Biochemist: The starting design is a nanobody against an XRE family transcriptional regulator from Opitutae.

The target sequence is: MKTQNLIPLDPPGTILLQEFIEPMGLTQKACAAGSGIPYVRFNELIHGKRRISGEYALRLGYFFQMEPQFWINLQADYDLRKASRVQGNLKNKIHPASELIAV

The starting nanobody is: QVQLVESGGGLVQAGDSLRLSCAASGRDFEKFMMGWFRQAPGKERERVASIAGARGFADYADSVKGRFTISRDNAKRTLYLQMNTLKPEDTAVYYCAAIRPLESMYWGQGTQVTVSS

Co-folded model of the target and the binder:
Amino acid sequence: MKTQNLIPLDPPGTILLQEFIEPMGLTQKACAAGSGIPYVRFNELIHGKRRISGEYALRLGYFFQMEPQFWINLQADYDLRKASRVQGNLKNKIHPASELIAV
Amino acid sequence: QVQLVESGGGLVQAGDSLRLSCAASGRDFEKFMMGWFRQAPGKERERVASIAGARGFADYADSVKGRFTISRDNAKRTLYLQMNTLKPEDTAVYYCAAIRPLESMYWGQGTQVTVSS
Repeated sequence: MKTQNLIPLDPPGTILLQEFIEPMGLTQKACAAGSGIPYVRFNELIHGKRRISGEYALRLGYFFQMEPQFWINLQADYDLRKASRVQGNLKNKIHPASELIAV
Repeated sequence: QVQLVESGGGLVQAGDSLRLSCAASGRDFEKFMMGWFRQAPGKERERVASIAGARGFADYADSVKGRFTISRDNAKRTLYLQMNTLKPEDTAVYYCAAIRPLESMYWGQGTQVTVSS
């Protein structure tokens, strides 16, 4: 339903919590200990107060048996979609380089 | 405890497609992340693809990206691997796995996939 303005913009931490931790019956404390991410930092990831860095992507990847790139891509996709919602109509303000060359 | 049974393997030619299935039984199937692994003769078992979450977040080894698709049907307790554009290098025994961090992994018996050149 692309015409609905209800497509969710989930932060990576929400995905980590709702799609990995909770369905698996794990706790944040157990996941922080298992991944070696300090609990305070892990909680910040969950609540969207901390971006997924390369180091944390490695730790999460090993712990959840996903490629570290998966976690990096979650962050990148979120950043782009968030920017698109906030900065709407940028293509009306920014000319492609090809237009500059043709003029 | 989870029991896994793979099916759908076989002998195919390079460029062909094949679809693997994994039937799961046991408690708490929905609590497990699922994956496909493979082991070629003389090589270590390697991860091919994983899928987690209700939305089906999938992850792939670089060697299979764009060719293989993992999917999951929780209602049927079944995991799938669609393998397109098969190469001789894909020849291996393919194993279904149920994965939950901090617990033992559960494995199926494996299904042979052979891709001739």

How does it sit?

Structural biologist: All the structures and binding effects here are computed predictions, not laboratory measurements. Numbering is sequential along each chain, with no antibody scheme.

The nanobody covers a largely hydrophobic patch. In CDR3, P101 nestles among target M24, L26, F63 and F64, and L102 meets target F63. In CDR2, A52 rests on target F20, F57 lies across target I15, E19 and F70, and R55 pairs with target D10 and E19. M33 in CDR1 touches target M24, Q65 and M66, while framework R47 forms a salt bridge with target E67.

Biochemist: With that as our reference, would K31W be expected to raise or lower binding?

Structural biologist: Lower it, most likely. K31 in CDR1 only grazes target P23 and M24, and the variant has no reliable pose. A rigid indole may be harder to accommodate there than a flexible lysine.

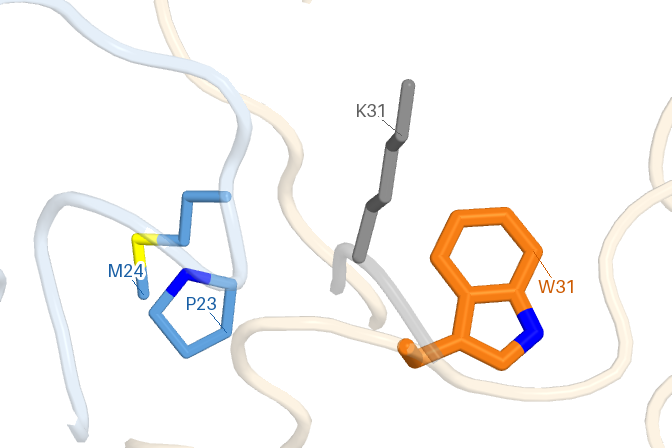
K31W overlaid on the reference pose near target P23 and M24, with the old side chain gray, the new orange and the target blue. In every panel, a dashed line is a polar contact in that particular model; the text follows the consensus of the predictions, so the two can differ.

Biochemist: Is S50K/I99F worse at binding than the reference?

Structural biologist: No, it is predicted to be far better, and becomes the reference. In CDR2, S50 only brushes target Q65 and M66, whereas the longer K50 hydrogen-bonds to the backbone of Q65. In CDR3, position 99 lies against Q65 either way. Binder M33 loses its contact with Q65, and R55 its salt bridge with target E19. The new hydrogen bond plausibly drives the gain, though the mutations aren't separated.

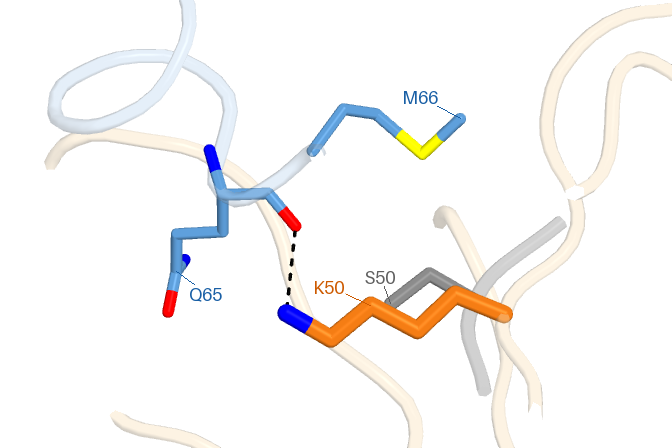
S50K beside target Q65 and M66.

Biochemist: What happens to binding with F29Y?

Structural biologist: It is predicted to go up, so Y29 is carried forward. Neither ring at this CDR1 position makes lasting contact with the target, and binder K31 loses a contact with target P23. The contacts don't explain the gain.

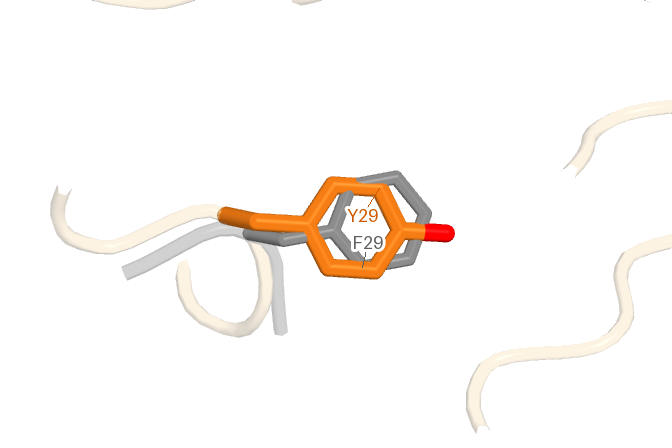
F29Y, with no target residue close enough to draw.

Biochemist: Does Y29F/K50S/F99G raise binding?

Structural biologist: It doesn't; predicted binding falls sharply, with no dependable pose. This candidate removes the lysine that bonds to target Q65, the ring resting on Q65 and the Y29 hydroxyl. Glycine may also loosen CDR3, but the blame can't be divided.

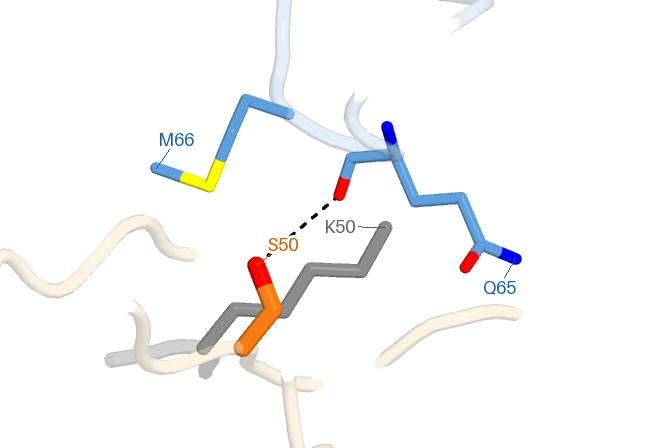
K50S beside target Q65 and M66.

Biochemist: Can you tell me whether R100K improves or worsens binding?

Structural biologist: Neither; the prediction looks neutral. Both residues hydrogen-bond from CDR3 to the backbone of target M24. Lysine also leans against M24, to no evident benefit, so R100 stays.

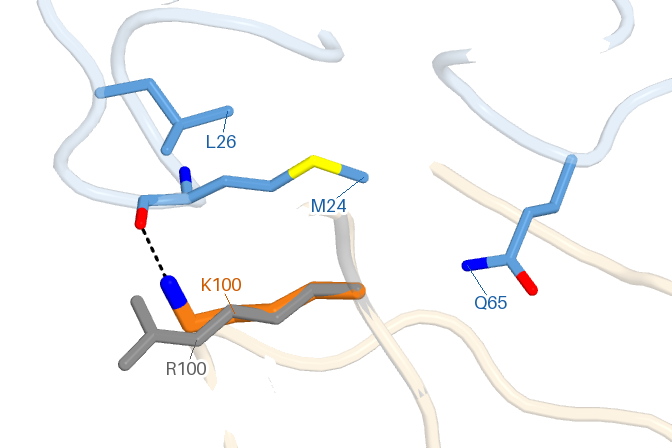
R100K near target M24, L26 and Q65.

Biochemist: Would R55L be expected to raise or lower binding?

Structural biologist: Lower it, most likely. Leucine keeps the packing and backbone hydrogen bond with target E19, but has no charge to pair with target D10. That salt bridge may matter in this particular reference.

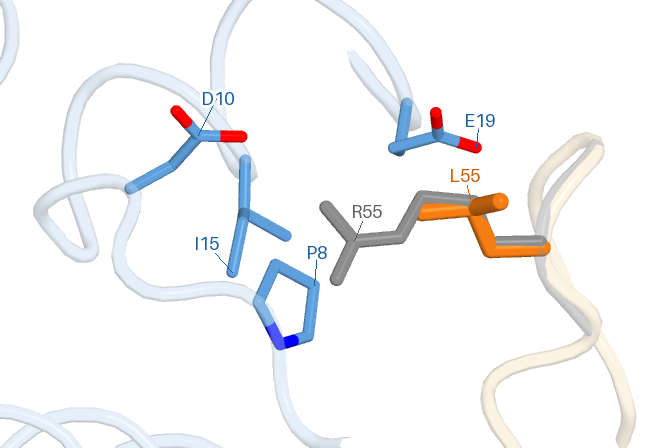
R55L near target P8, D10, I15 and E19.

Biochemist: Is A54V/F99I/M105T worse than the reference?

Structural biologist: No, its modelled binding is better, and it becomes the reference. V54 in CDR2 keeps the backbone hydrogen bond to target E19. In CDR3, I99 still rests on target Q65, and T105 skims it as methionine does. Binder M33 regains Q65, while D59 in CDR2 loses its hydrogen bond to the backbone of target E67 and sits near that residue's negative charge. No single mutation can take the credit.

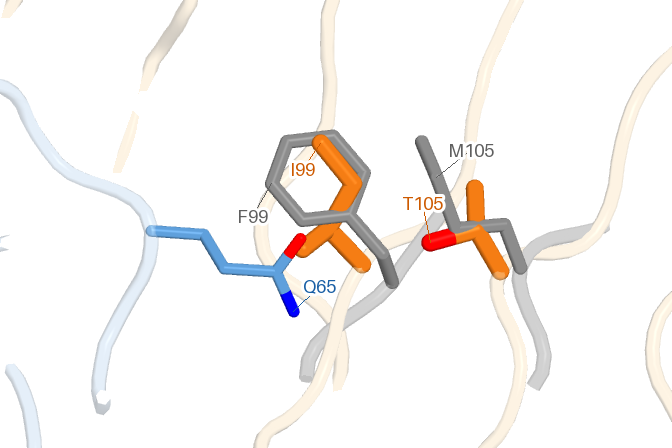
F99I and M105T beside target Q65.

Biochemist: What happens with D59Y?

Structural biologist: Predicted binding drops steeply, and no convincing pose emerges. Despite the like charges, binder D59 fits against target M66 and E67. Tyrosine removes the repulsion but is probably too bulky for that space.

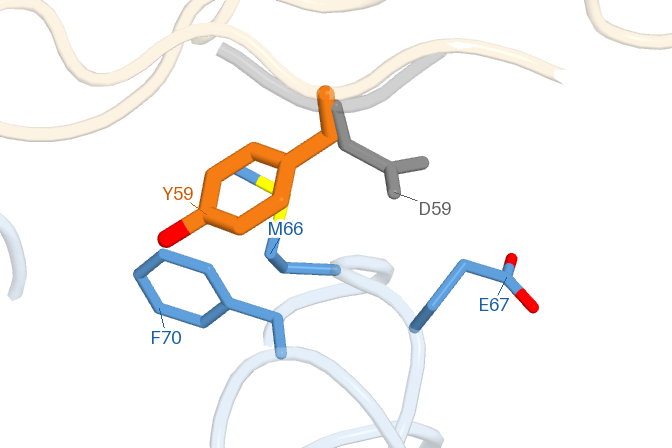
D59Y overlaid on the reference pose near target M66, E67 and F70.

Biochemist: Does R100K raise binding in the present reference?

Structural biologist: It doesn't; computed binding is flat. Lysine again keeps the hydrogen bond to the backbone of target M24 and adds packing there. Either long, basic residue seems adequate, and arginine is retained.

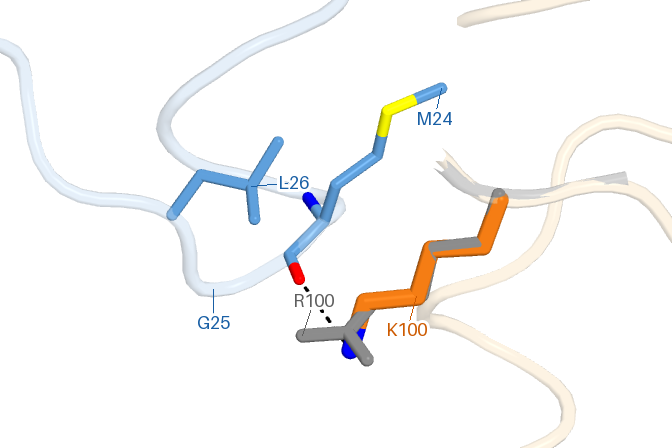
R100K near target M24, G25 and L26.

Biochemist: Does D59Y/I99F/L102G improve or worsen binding?

Structural biologist: It worsens predicted binding greatly, leaving no trustworthy pose. Besides putting a ring near target M66 and E67 and another by Q65, it deletes the leucine side chain covering target F63. D59Y is damaging alone, so the cost of L102G is unknown.

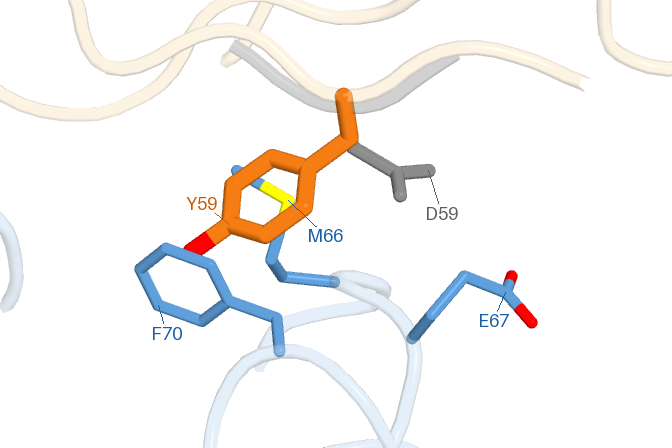
D59Y superimposed on the reference pose beside target M66, E67 and F70.

Biochemist: Would you expect F32Y to raise or lower binding?

Structural biologist: Neither; it is expected to leave binding unchanged. Neither ring at this CDR1 position steadily touches the target, so the added hydroxyl apparently finds no partner there. F32 stays.

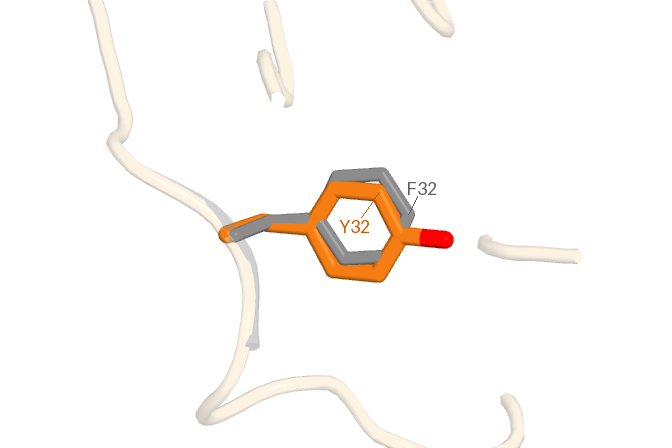
F32Y, with no target residue near enough to show.

Biochemist: Is R55L worse than the present reference?

Structural biologist: No, here it is predicted to be equivalent, though R55 is kept. As before, the contacts with target E19 survive and the salt bridge to target D10 goes. That bridge seems dispensable in this background, and the contacts don't reveal why.

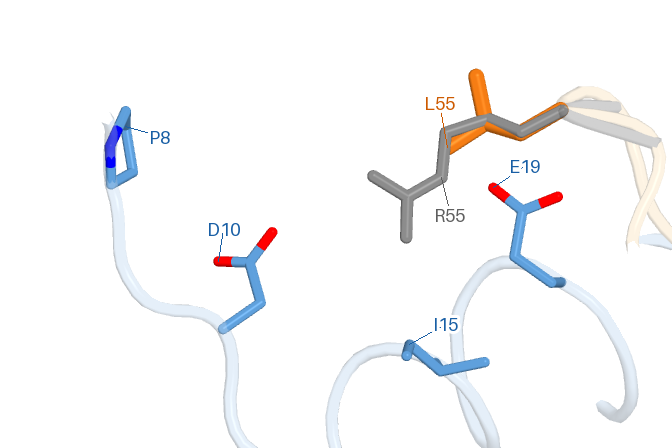
R55L beside target P8, D10, I15 and E19.

Biochemist: What happens with M34L/D59Y/I99F?

Structural biologist: Modelled binding goes far down, and the nanobody sits differently. Position 59 leaves target M66 and E67 to hydrogen-bond with target E22 and the backbone of Q18, while position 99 trades target Q65 for I7. Position 34 in CDR1 has no stable target contact either way. The new bonds apparently can't replace the original fit.

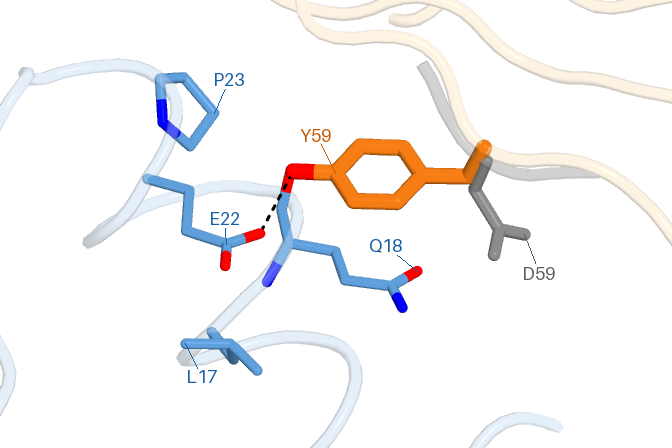
D59Y near target L17, Q18, E22 and P23, with the reference overlaid on the candidate's pose.

Biochemist: Does D59Y/R100K raise binding?

Structural biologist: It doesn't; predicted binding is much lower, with no reliable placement. Since R100K alone is neutral and preserves the bond to target M24, the likely cause is tyrosine crowding target M66 and E67.

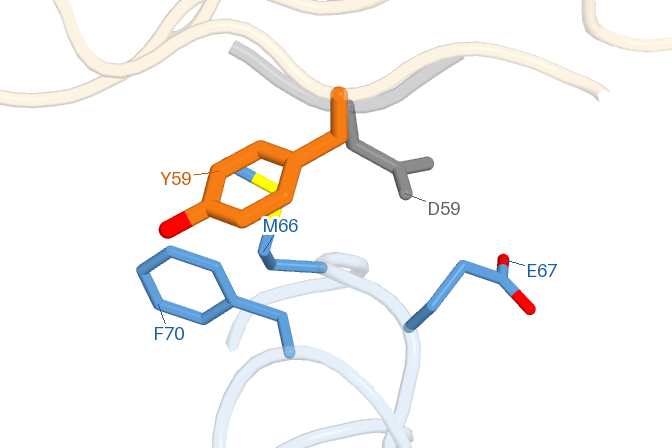
D59Y laid onto the reference pose near target M66, E67 and F70.

Biochemist: Does D59Y/I99F improve or worsen binding?

Structural biologist: It worsens it greatly in the prediction, and the pose shifts. Binder Y59 abandons target M66 and E67 to pack and hydrogen-bond with Q18 and E22, and position 99 moves from target Q65 to I7. So this rearrangement doesn't require M34L.

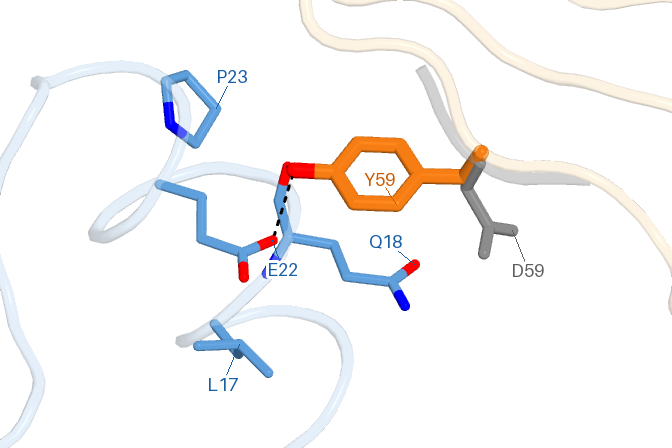
D59Y beside target L17, Q18, E22 and P23, with the reference laid onto the candidate's pose.

Biochemist: Would K50S/I99Y be expected to raise or lower binding?

Structural biologist: Lower it, most likely, and by a lot. Serine loses lysine's hydrogen bond to the backbone of target Q65, though Y99 still lies against Q65. Binder M33 loses Q65 too, and D59 regains its bond to the backbone of target E67. This again suggests that K50 matters, but the tyrosine may share the blame.

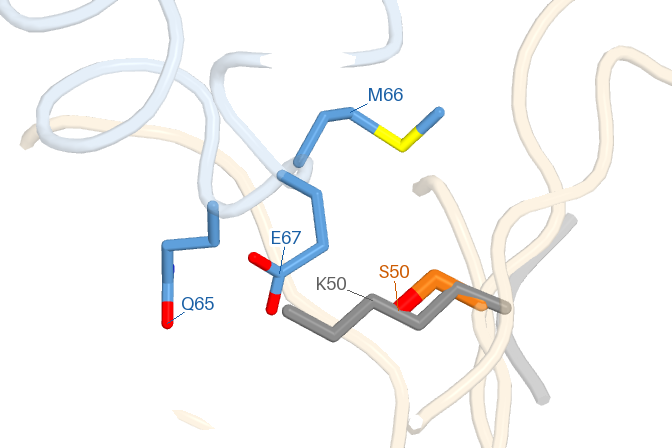
K50S near target Q65, M66 and E67.

Biochemist: Is F57N worse than the reference?

Structural biologist: Yes, it is predicted to bind worse. Asparagine still touches target I15 and F70 and hydrogen-bonds to target E19, and binder D59 no longer sits close to the charge of target E67. Even so, a small polar amide probably covers this hydrophobic surface less well than a phenyl ring.

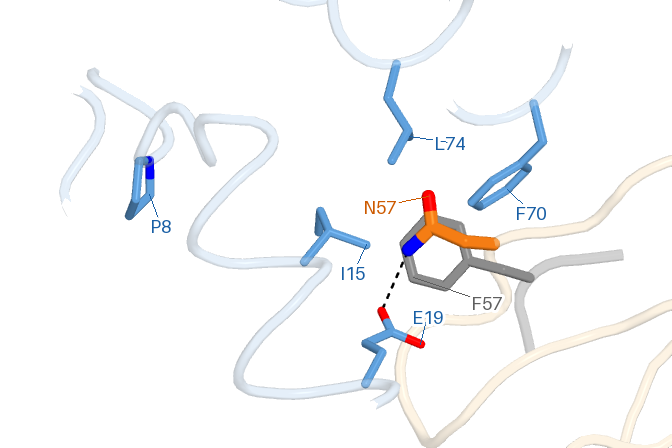
F57N among target P8, I15, E19, F70 and L74.

Biochemist: What happens with D59Y/E103D?

Structural biologist: Computed binding falls a long way, without a credible pose. E103 in CDR3 has no persistent target contact to lose, so replacing binder D59 beside target M66 and E67 is probably explanation enough.

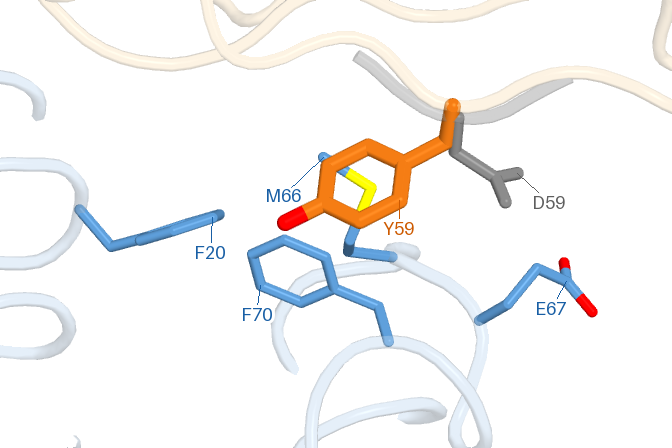
D59Y overlaid on the reference pose near target F20, M66, E67 and F70.

Biochemist: Which candidate is best overall?

Structural biologist: The one carrying F29Y/S50K/A54V/M105T relative to the start. It has a confidently modelled interface and far better predicted binding than the starting nanobody.

Its sequence is: QVQLVESGGGLVQAGDSLRLSCAASGRDYEKFMMGWFRQAPGKERERVAKIAGVRGFADYADSVKGRFTISRDNAKRTLYLQMNTLKPEDTAVYYCAAIRPLESTYWGQGTQVTVSS

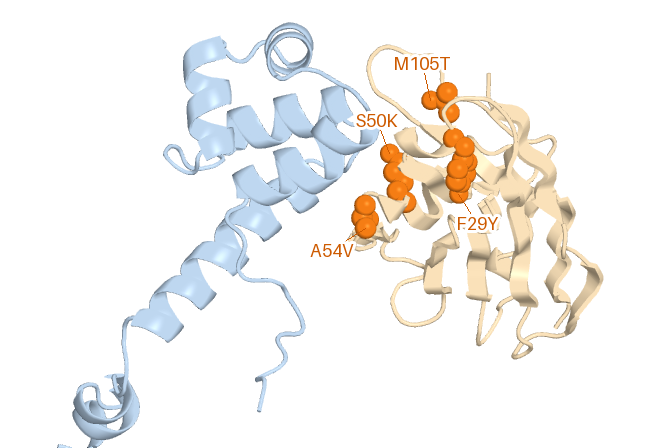
The final complex, target pale blue and binder pale orange, with side chains that differ from the start as orange spheres.

Biochemist: What does this target want from a binder?

Structural biologist: The predictions favor hydrophobic cover combined with hydrogen bonds to the target's backbone. Binder F57 covers target I15 and F70, while M33, A52, P101 and L102 meet the rest of the patch and R47 pairs with target E67, although those five are never varied alone.

They favor lysine at binder position 50, reaching the backbone of target Q65, and arginine or lysine at 100 for the backbone of target M24. Isoleucine and phenylalanine both fit at 99, and arginine is the safer choice at 55. Tyrosine at 29 helps for unclear reasons, while V54 and T105 are supported only together with the return to I99.

Above all, they favor keeping the small aspartate at binder position 59 and avoiding tyrosine there. They also argue against tryptophan at 31, asparagine at 57, and combinations that shorten K50 to serine.